# Side-chain replacements in a nanobody against a cobalamin-dependent protein

The site on this cobalamin-dependent protein from Actinomycetes posed a mixed chemical problem. Its helices placed acidic glutamates beside small hydrophobic residues, while its loops presented arginines and exposed backbone. A binder had to accommodate both charges while covering the nonpolar surface.

Target sequence: MSPRRVVLVELARETTATHVARLLRDAGVEVVHAGYLESAEQIVRTVEQEDPDVVGLLGGPPPRGLREALGDVEVAAIGDKTPEEAAEMLAGVRTHTRHTPSDRAR

Starting nanobody (VHH): QVQLQESGGGLVQPGGSLRLSCAASGSTSIILKWGWYRQAPGKQREQVATIRSNGATNYADSVKGRFTISRDNAKNTVYLQMNSLKPEDTAVYYCNAIVATPDGYAEQSWGQGTQVTVSS

Backbone model:
Amino acid sequence: MSPRRVVLVELARETTATHVARLLRDAGVEVVHAGYLESAEQIVRTVEQEDPDVVGLLGGPPPRGLREALGDVEVAAIGDKTPEEAAEMLAGVRTHTRHTPSDRAR
Amino acid sequence: QVQLQESGGGLVQPGGSLRLSCAASGSTSIILKWGWYRQAPGKQREQVATIRSNGATNYADSVKGRFTISRDNAKNTVYLQMNSLKPEDTAVYYCNAIVATPDGYAEQSWGQGTQVTVSS
Repeated sequence: MSPRRVVLVELARETTATHVARLLRDAGVEVVHAGYLESAEQIVRTVEQEDPDVVGLLGGPPPRGLREALGDVEVAAIGDKTPEEAAEMLAGVRTHTRHTPSDRAR
Repeated sequence: QVQLQESGGGLVQPGGSLRLSCAASGSTSIILKWGWYRQAPGKQREQVATIRSNGATNYADSVKGRFTISRDNAKNTVYLQMNSLKPEDTAVYYCNAIVATPDGYAEQSWGQGTQVTVSS
């Protein structure tokens, strides 16, 4: 039984990534906090090195073309989610991703 | 601004083999991932095989064990070795590349396609 592995990437210099990482680790998720990365190439190289189940992107939208470059690796852009919502999404907790309109930010 | 040109298609009997090539020209950008896709008449384009810059490959179930994707980085070229060809492999085969751009994004580029026809 291997734990879920998440790579957190910051697309801006100030994000909630440290808080999200703590919440994920408390939930038993293996987290690589990659820090601030500026390009699709840097993100791809990190994913190839770390082999995660999901890449969490904080502080901005995915660089254009990133999803195509990563292929079948799940990419989750946090957007304006709270750290708690982001951690639930990245941990893959099914019951929290399909509930209540009060979590809508659309 | 990467341009892709496929070659190697043609007519072959069932059980035969073909090797497709796709050469990239133009920009000196880094290619993050190569792919081969195919589209038969009246069907949607489907992924056949991909190879990442680190060498990791992925294949459609329908071609596993019969097709092999490979690349030559020095020639900016990707290949598809197609063995044990079946009539169901008849399609236009397209080369695809995901290319890192100087502004930190990535762009998808497609070739014009090469016809593979497997017929007795």

Structures and outcomes alike came from computation, with no laboratory measurement behind them. Numbering is sequential along each chain and follows no antibody scheme. Residues belong to the binder unless marked as the target's.

All three binding loops engaged the target at the start. CDR1 lay against target E41 and E68, CDR2 met target E48, A69 and L70, and CDR3 formed backbone hydrogen bonds with target A40 and R64. Each variant was built on and compared with the best design so far, called the baseline.

## CDR2 and the CDR3 contacts around target R64

Per the model, binding fell sharply after S53P/I98L/E107T. In the baseline, S53 in CDR2 grazed target E48, while in CDR3 I98 rested on target E68 and A69 and E107 formed a salt bridge with target R64. The variant could not be placed reliably. Lost charge, an altered hydrophobic shape or proline's backbone constraint could each have contributed.

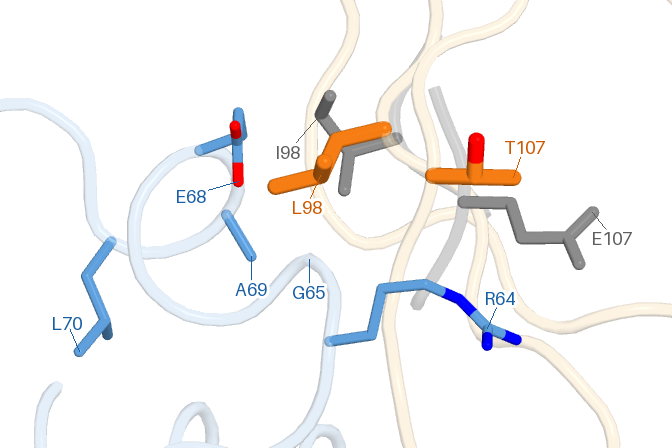
I98L/E107T overlaid on the earlier pose near target R64, E68 and A69, with old side chains gray, new ones orange and target residues blue. Only one of the repeated predictions is pictured each time, with dashes for its possible hydrogen bonds; the text follows the consensus of the predictions, so the two can differ.

The R52K/Y105D form was predicted to grip the target more tightly and became the baseline. In CDR2, R52 had hydrogen-bonded to the backbone of target A69 and L70, whereas K52 lay against target E48. In CDR3, Y105 had covered target P63 and R64; D105 stayed against that arginine and hydrogen-bonded to its backbone. L32 also gained contact with target A69. An acid plausibly suited the arginine, but neither replacement was tested alone.

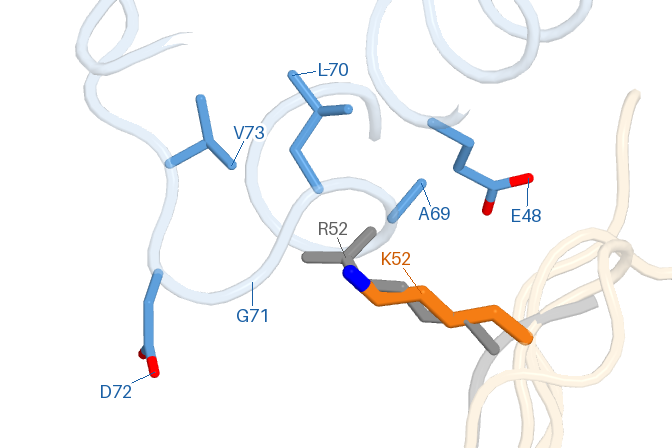
R52K near target E48, A69 and L70.

## CDR1 and CDR3 along the target helices

Under A100I in CDR3, predicted binding was far worse. The alanine had only brushed target E41. Isoleucine pressed against target A40 and E41, while L32 lost its contact with target A69. The larger, branched side chain may have wedged the surfaces apart, gaining local contact at the expense of the wider fit.

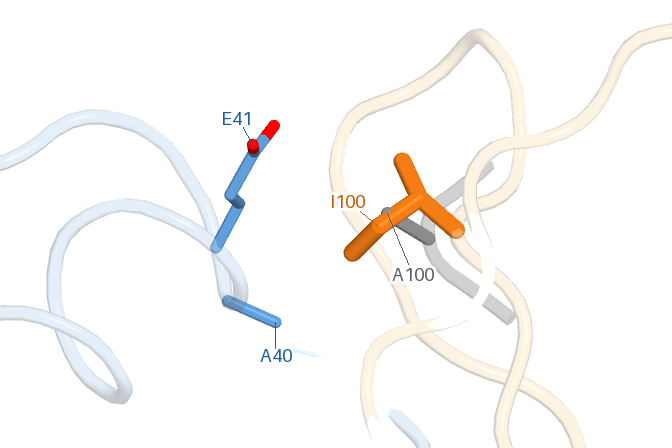
A100I beside target A40 and E41.

Modelled binding dropped steeply after L32I/I98K/G104R. Previously, L32 in CDR1 had touched target E41 and A69, I98 had covered target E68 and A69, and G104 in CDR3 had paired its backbone with target A40. No dependable arrangement emerged for the variant, so the effects of new branching, positive charge and bulk could not be separated.

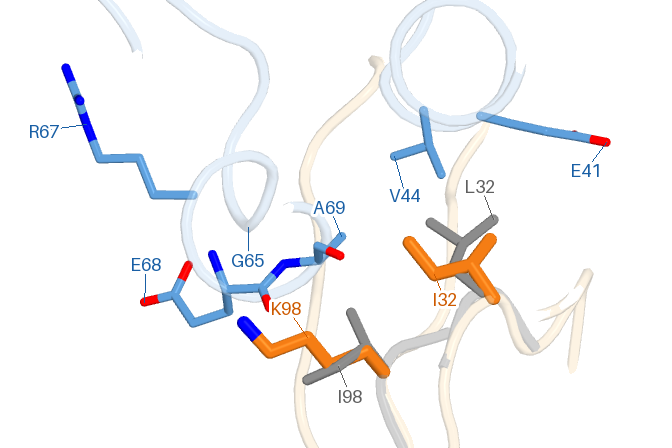
L32I/I98K overlaid on the earlier pose near target E41, V44, E68 and A69.

The I30G/G104Y form was predicted to hold the target less tightly. Position 30 in CDR1 made only marginal contact before and after. Y104 kept the backbone bond with target A40, reached target L11, S39, I43 and P61, and hydrogen-bonded to that proline's backbone. D103 gained a salt bridge with target R64, and D105 gained contacts with target P63 and G65. However, A106 lost its backbone pairing with target R64 and its contact with target G65. This suggested a costly rearrangement of CDR3, although I30G may also have contributed.

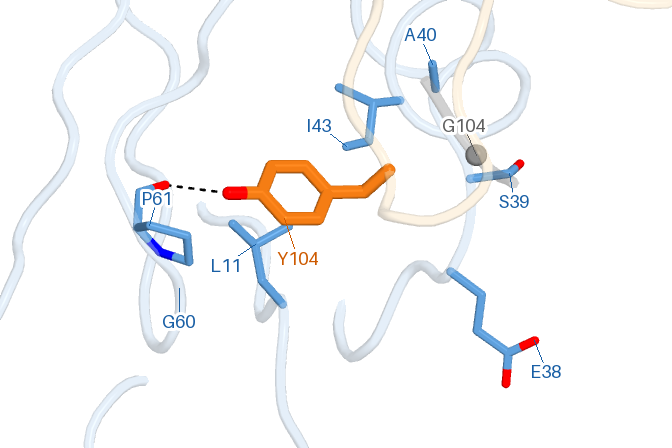
G104Y among target L11, S39, A40, I43 and P61.

With I98N in CDR3, computed binding was much worse. Isoleucine had lain across target E68 and A69, and the asparagine variant had no reliable placement. Because the two side chains are of broadly similar size, the result suggested a need for nonpolar surface against the target's alanine and the carbon portion of its glutamate.

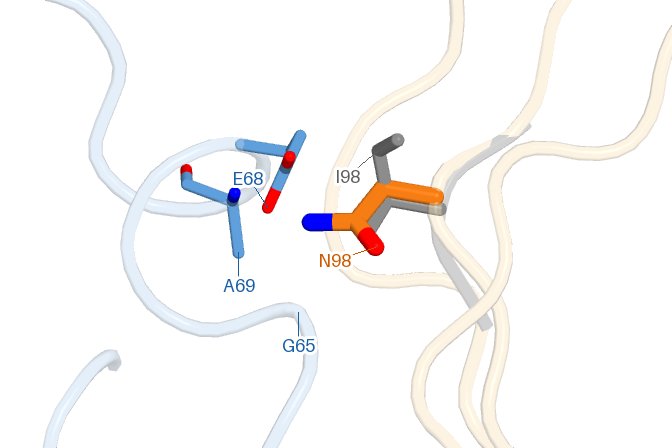
I98N overlaid on the earlier pose beside target G65, E68 and A69.

## The interface rim and the far end of CDR3

Per the model, binding rose after Q108E in CDR3, and this replacement was carried forward. Neither glutamine nor glutamate made a persistent target contact. The backbone of N54, in CDR2, gained a hydrogen bond to target E48, but the contacts did not explain how position 108 produced the improvement.

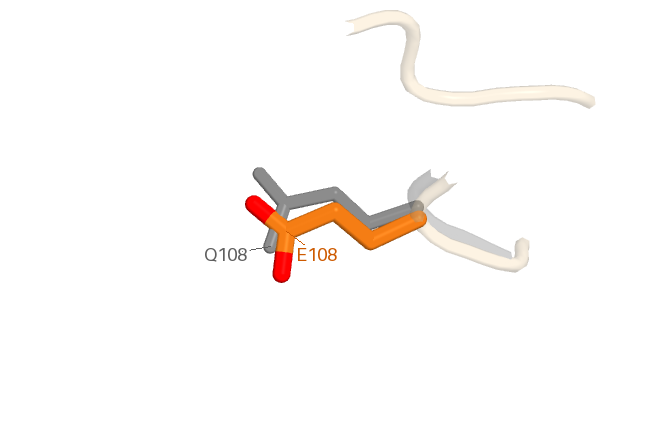
Q108E, with no target residue close enough to be drawn.

The N54K/A106H form was expected to grip far less tightly. N54 had touched and hydrogen-bonded to target E48, while A106 in CDR3 had paired with the backbone of target R64 and sat against target G65. The variant's position was uncertain. Lysine might seem suited to a nearby glutamate, and histidine may have crowded the backbone pairing, but their separate effects were unknown.

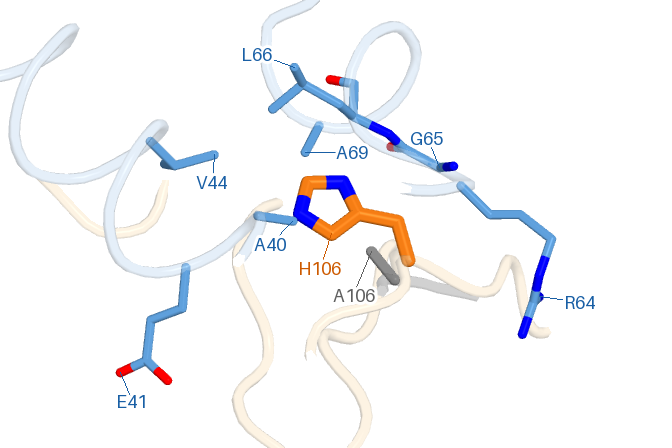
A106H overlaid on the earlier pose near target A40, R64, G65 and L66.

Under I30T/N58W/E107D, predicted binding was better, and all three replacements entered the baseline. In CDR1, T30 turned a glancing contact with target E41 into packing and a hydrogen bond. In CDR2, N58 had scarcely reached target D72, whereas W58 lay against target R106, a common pairing for aromatic rings and arginine. In CDR3, the shorter D107 preserved the salt bridge with target R64, and A100 settled against target E41. The gain belonged to the set as a whole.

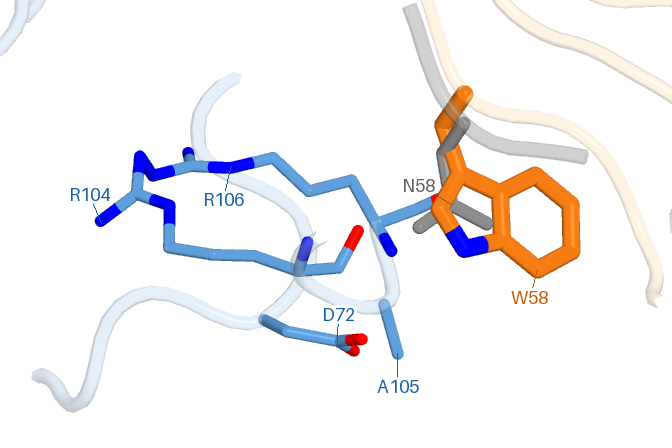
N58W near target D72, A105 and R106.

## Positions around target A40, E41, E48 and A69

Modelled binding moved neither clearly up nor down after I98V in CDR3, so the baseline kept isoleucine. Valine maintained the contacts with target E68 and A69, and E108 gained contact with target E68. Unlike asparagine, valine is nonpolar and branched next to the backbone, which probably let it stand in for isoleucine.

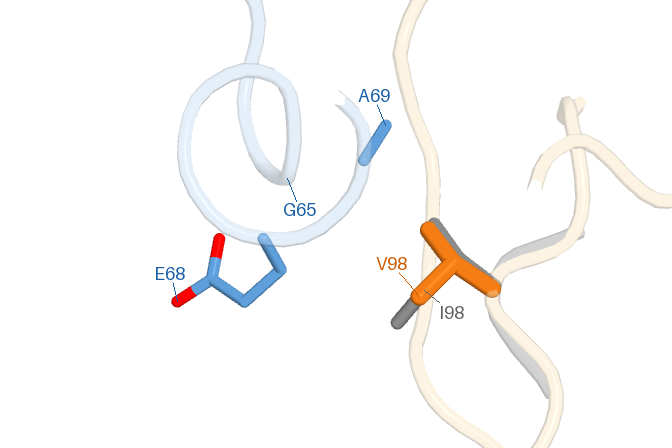
I98V beside target G65, E68 and A69.

The T30I form, a reversion in CDR1, was predicted to grip about as tightly, and T30 was retained. Isoleucine only skimmed target E41 and R45, and both the hydrogen bond and A100's packing with target E41 disappeared. Meanwhile, Q47 and T50 gained hydrogen bonds to the backbone of target R106 and A105, respectively. The threonine's bond thus appeared dispensable, pointing to N58W, E107D or both for the earlier gain.

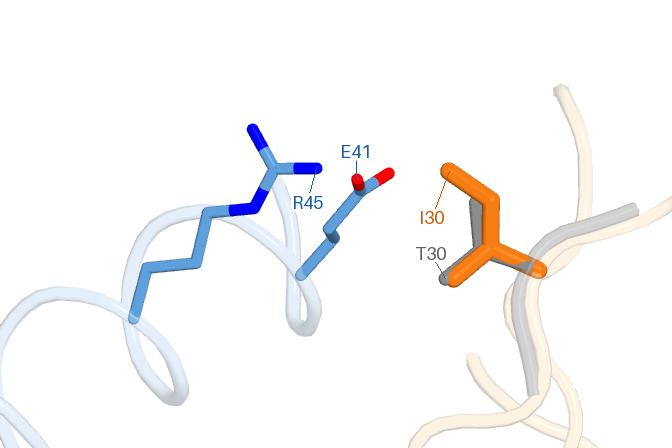
T30I beside target E41 and R45.

Under I98L/G104A, both in CDR3, computed binding was far worse. I98 had rested on target E68 and A69, and G104 had bonded to the backbone of target A40; the variant yielded no trustworthy complex. Leucine moves the side chain's branch point, and alanine restricts backbone angles open to glycine. Either seemingly conservative change could have disturbed the loop.

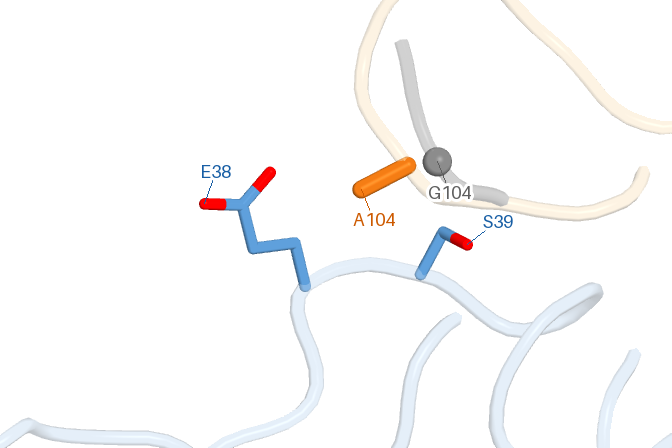
G104A beside target E38 and S39.

Per the model, binding stayed roughly level after N54G in CDR2, and the baseline was unchanged. Asparagine had leaned on target E48. Glycine hydrogen-bonded to it through the backbone, and K52 gained contact with the same glutamate. These substitute contacts may explain why the side chain could be spared.

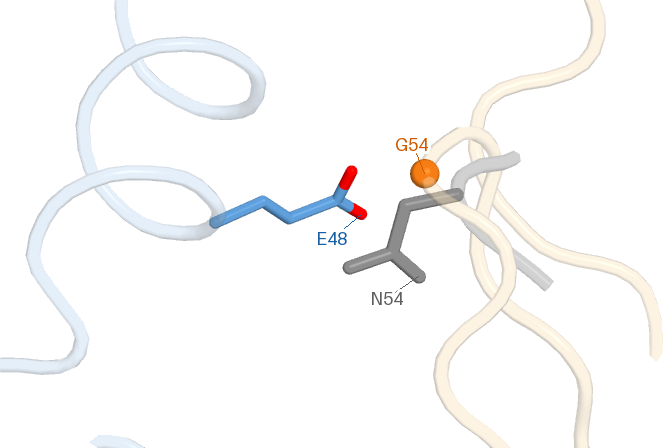
N54G beside target E48.

The L32Y form was predicted to hold the target much less tightly. This CDR1 leucine had spanned target E41 and A69, and with tyrosine the binder could not be positioned with confidence. The space between those helical residues probably could not accommodate a longer, rigid ring with a polar tip.

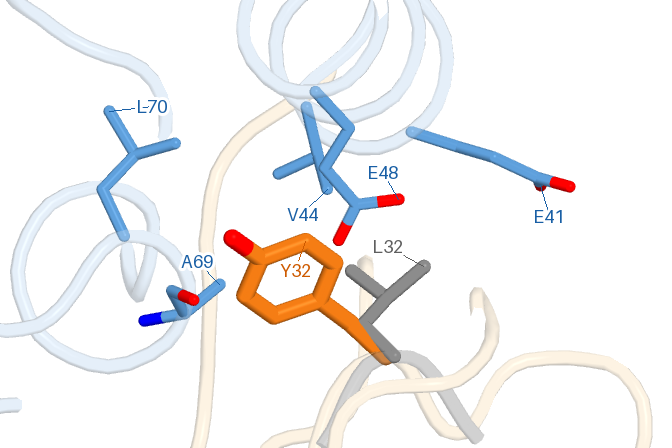
L32Y overlaid on the earlier pose among target E41, V44, E48 and A69.

## CDR3 and neighbouring CDR2 positions

With G104H in CDR3, predicted binding was worse. Histidine contacted target L11, E38, S39 and P63 and hydrogen-bonded to the backbone of target L37. The backbone pairing with target A40 passed from position 104 to D103, and A100 lost its packing against target E41. As in the tyrosine variant, extra contacts seemed to come at the cost of the loop's original seating.

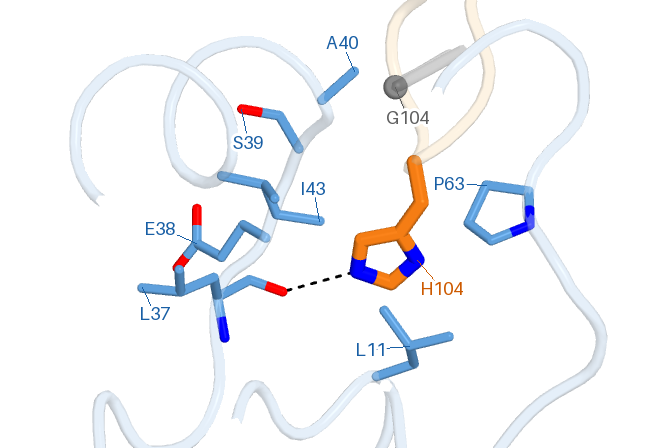
G104H among target L11, L37, E38, S39 and P63.

Computed binding fell far below the baseline after A106E/D107W/E108K in CDR3. A106 had paired with the backbone of target R64, D107 had formed a salt bridge with its side chain, and E108 had lacked a steady partner. No reliable complex was obtained. Crowding at position 106 and loss of the acids at 107 and 108 were both plausible causes.

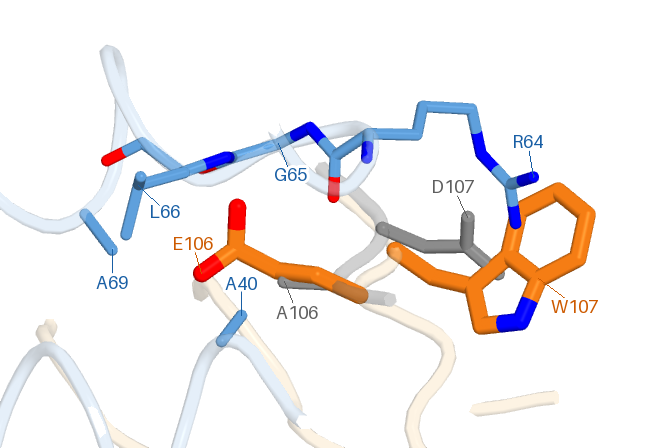
A106E/D107W overlaid on the earlier pose near target R64, G65 and L66.

The T50N/D105E/A106E form was expected to grip far more weakly. T50 in CDR2 had only grazed target R106, whereas D105 had held target R64 through packing, a salt bridge and a hydrogen bond to its backbone. The new contacts could not be established. Since D105E preserved charge, its extra length or the enlargement of A106 beside target G65 seemed likely culprits, though T50N was not excluded.

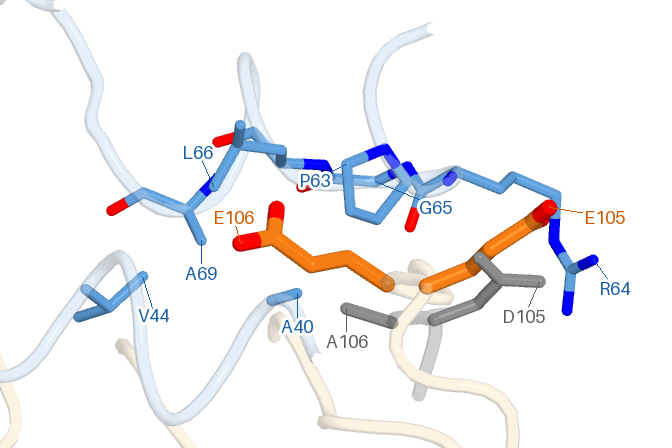
D105E/A106E overlaid on the earlier pose near target P63, R64 and G65.

Under A100L in CDR3, modelled binding was worse. Leucine touched target E41 as alanine had, and D105 gained contact with target P63, but T30 lost its packing and hydrogen bond with target E41. As that bond had appeared dispensable, a shift in the overall fit seemed the likelier cause. Together with A100I, this suggested little room at position 100.

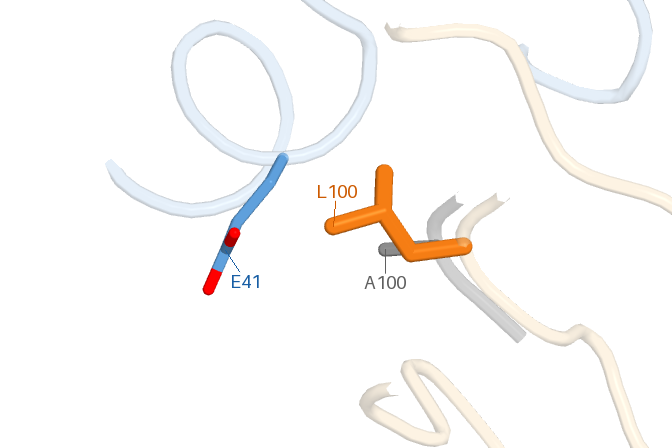
A100L beside target E41.

Per the model, binding declined sharply after W58F/D105V/A106V. W58 in CDR2 had covered target R106, and D105 and A106 in CDR3 had together engaged target R64 and G65. The variant had no dependable placement. Phenylalanine offered a smaller ring, while the valines removed an acid and added branching beside the backbone pairing; any of these could have mattered.

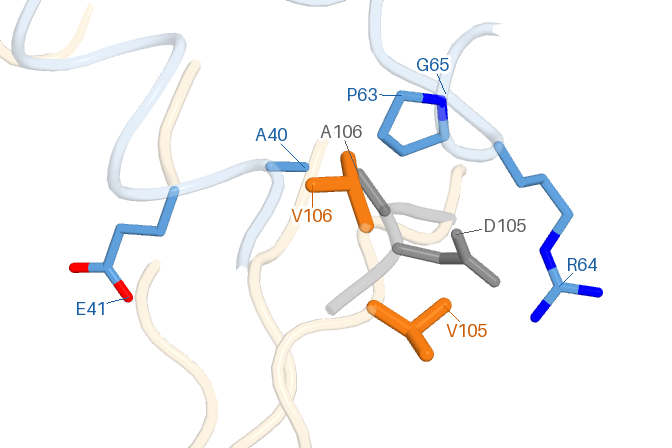
D105V/A106V near target A40, P63, R64 and G65.

## What the target wants from a binder

The best design overall carried I30T/R52K/N58W/Y105D/E107D/Q108E. It was predicted to bind far better than the starting nanobody, and its interface was modelled with confidence.

Final sequence: QVQLQESGGGLVQPGGSLRLSCAASGSTSTILKWGWYRQAPGKQREQVATIKSNGATWYADSVKGRFTISRDNAKNTVYLQMNSLKPEDTAVYYCNAIVATPDGDADESWGQGTQVTVSS

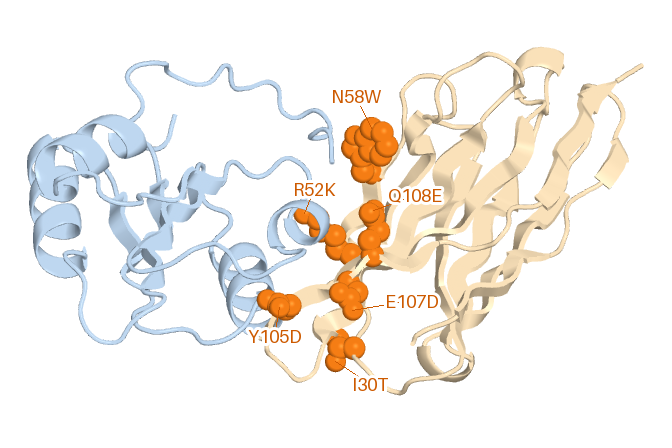
The whole final complex, with the target pale blue, the binder pale orange and side chains that differ from the start as orange spheres.

The predictions favored a closely seated CDR3, with G104 and A106 pairing with the backbone of target A40 and R64, and a small A100 beside target E41. They also favored aliphatic side chains over target A69: leucine at position 32, and isoleucine or valine at 98. Around this core, the preferred design placed the short acids D105 and D107 at target R64, and K52 and W58 against target R106, although these arrived only in combinations. K33 and K52 hydrogen-bonded to the backbone of target E68 and L70, and S53 to target E48. E108 helped for no evident structural reason, while positions 30 and 54 tolerated some change.

The predictions argued against bulk at positions 100 and 104, tyrosine at 32 and a polar residue at 98. Every variant that enlarged A106 also fared far worse, though always alongside other replacements. Added contacts generally did not improve predicted binding when they disturbed the backbone fit of CDR3.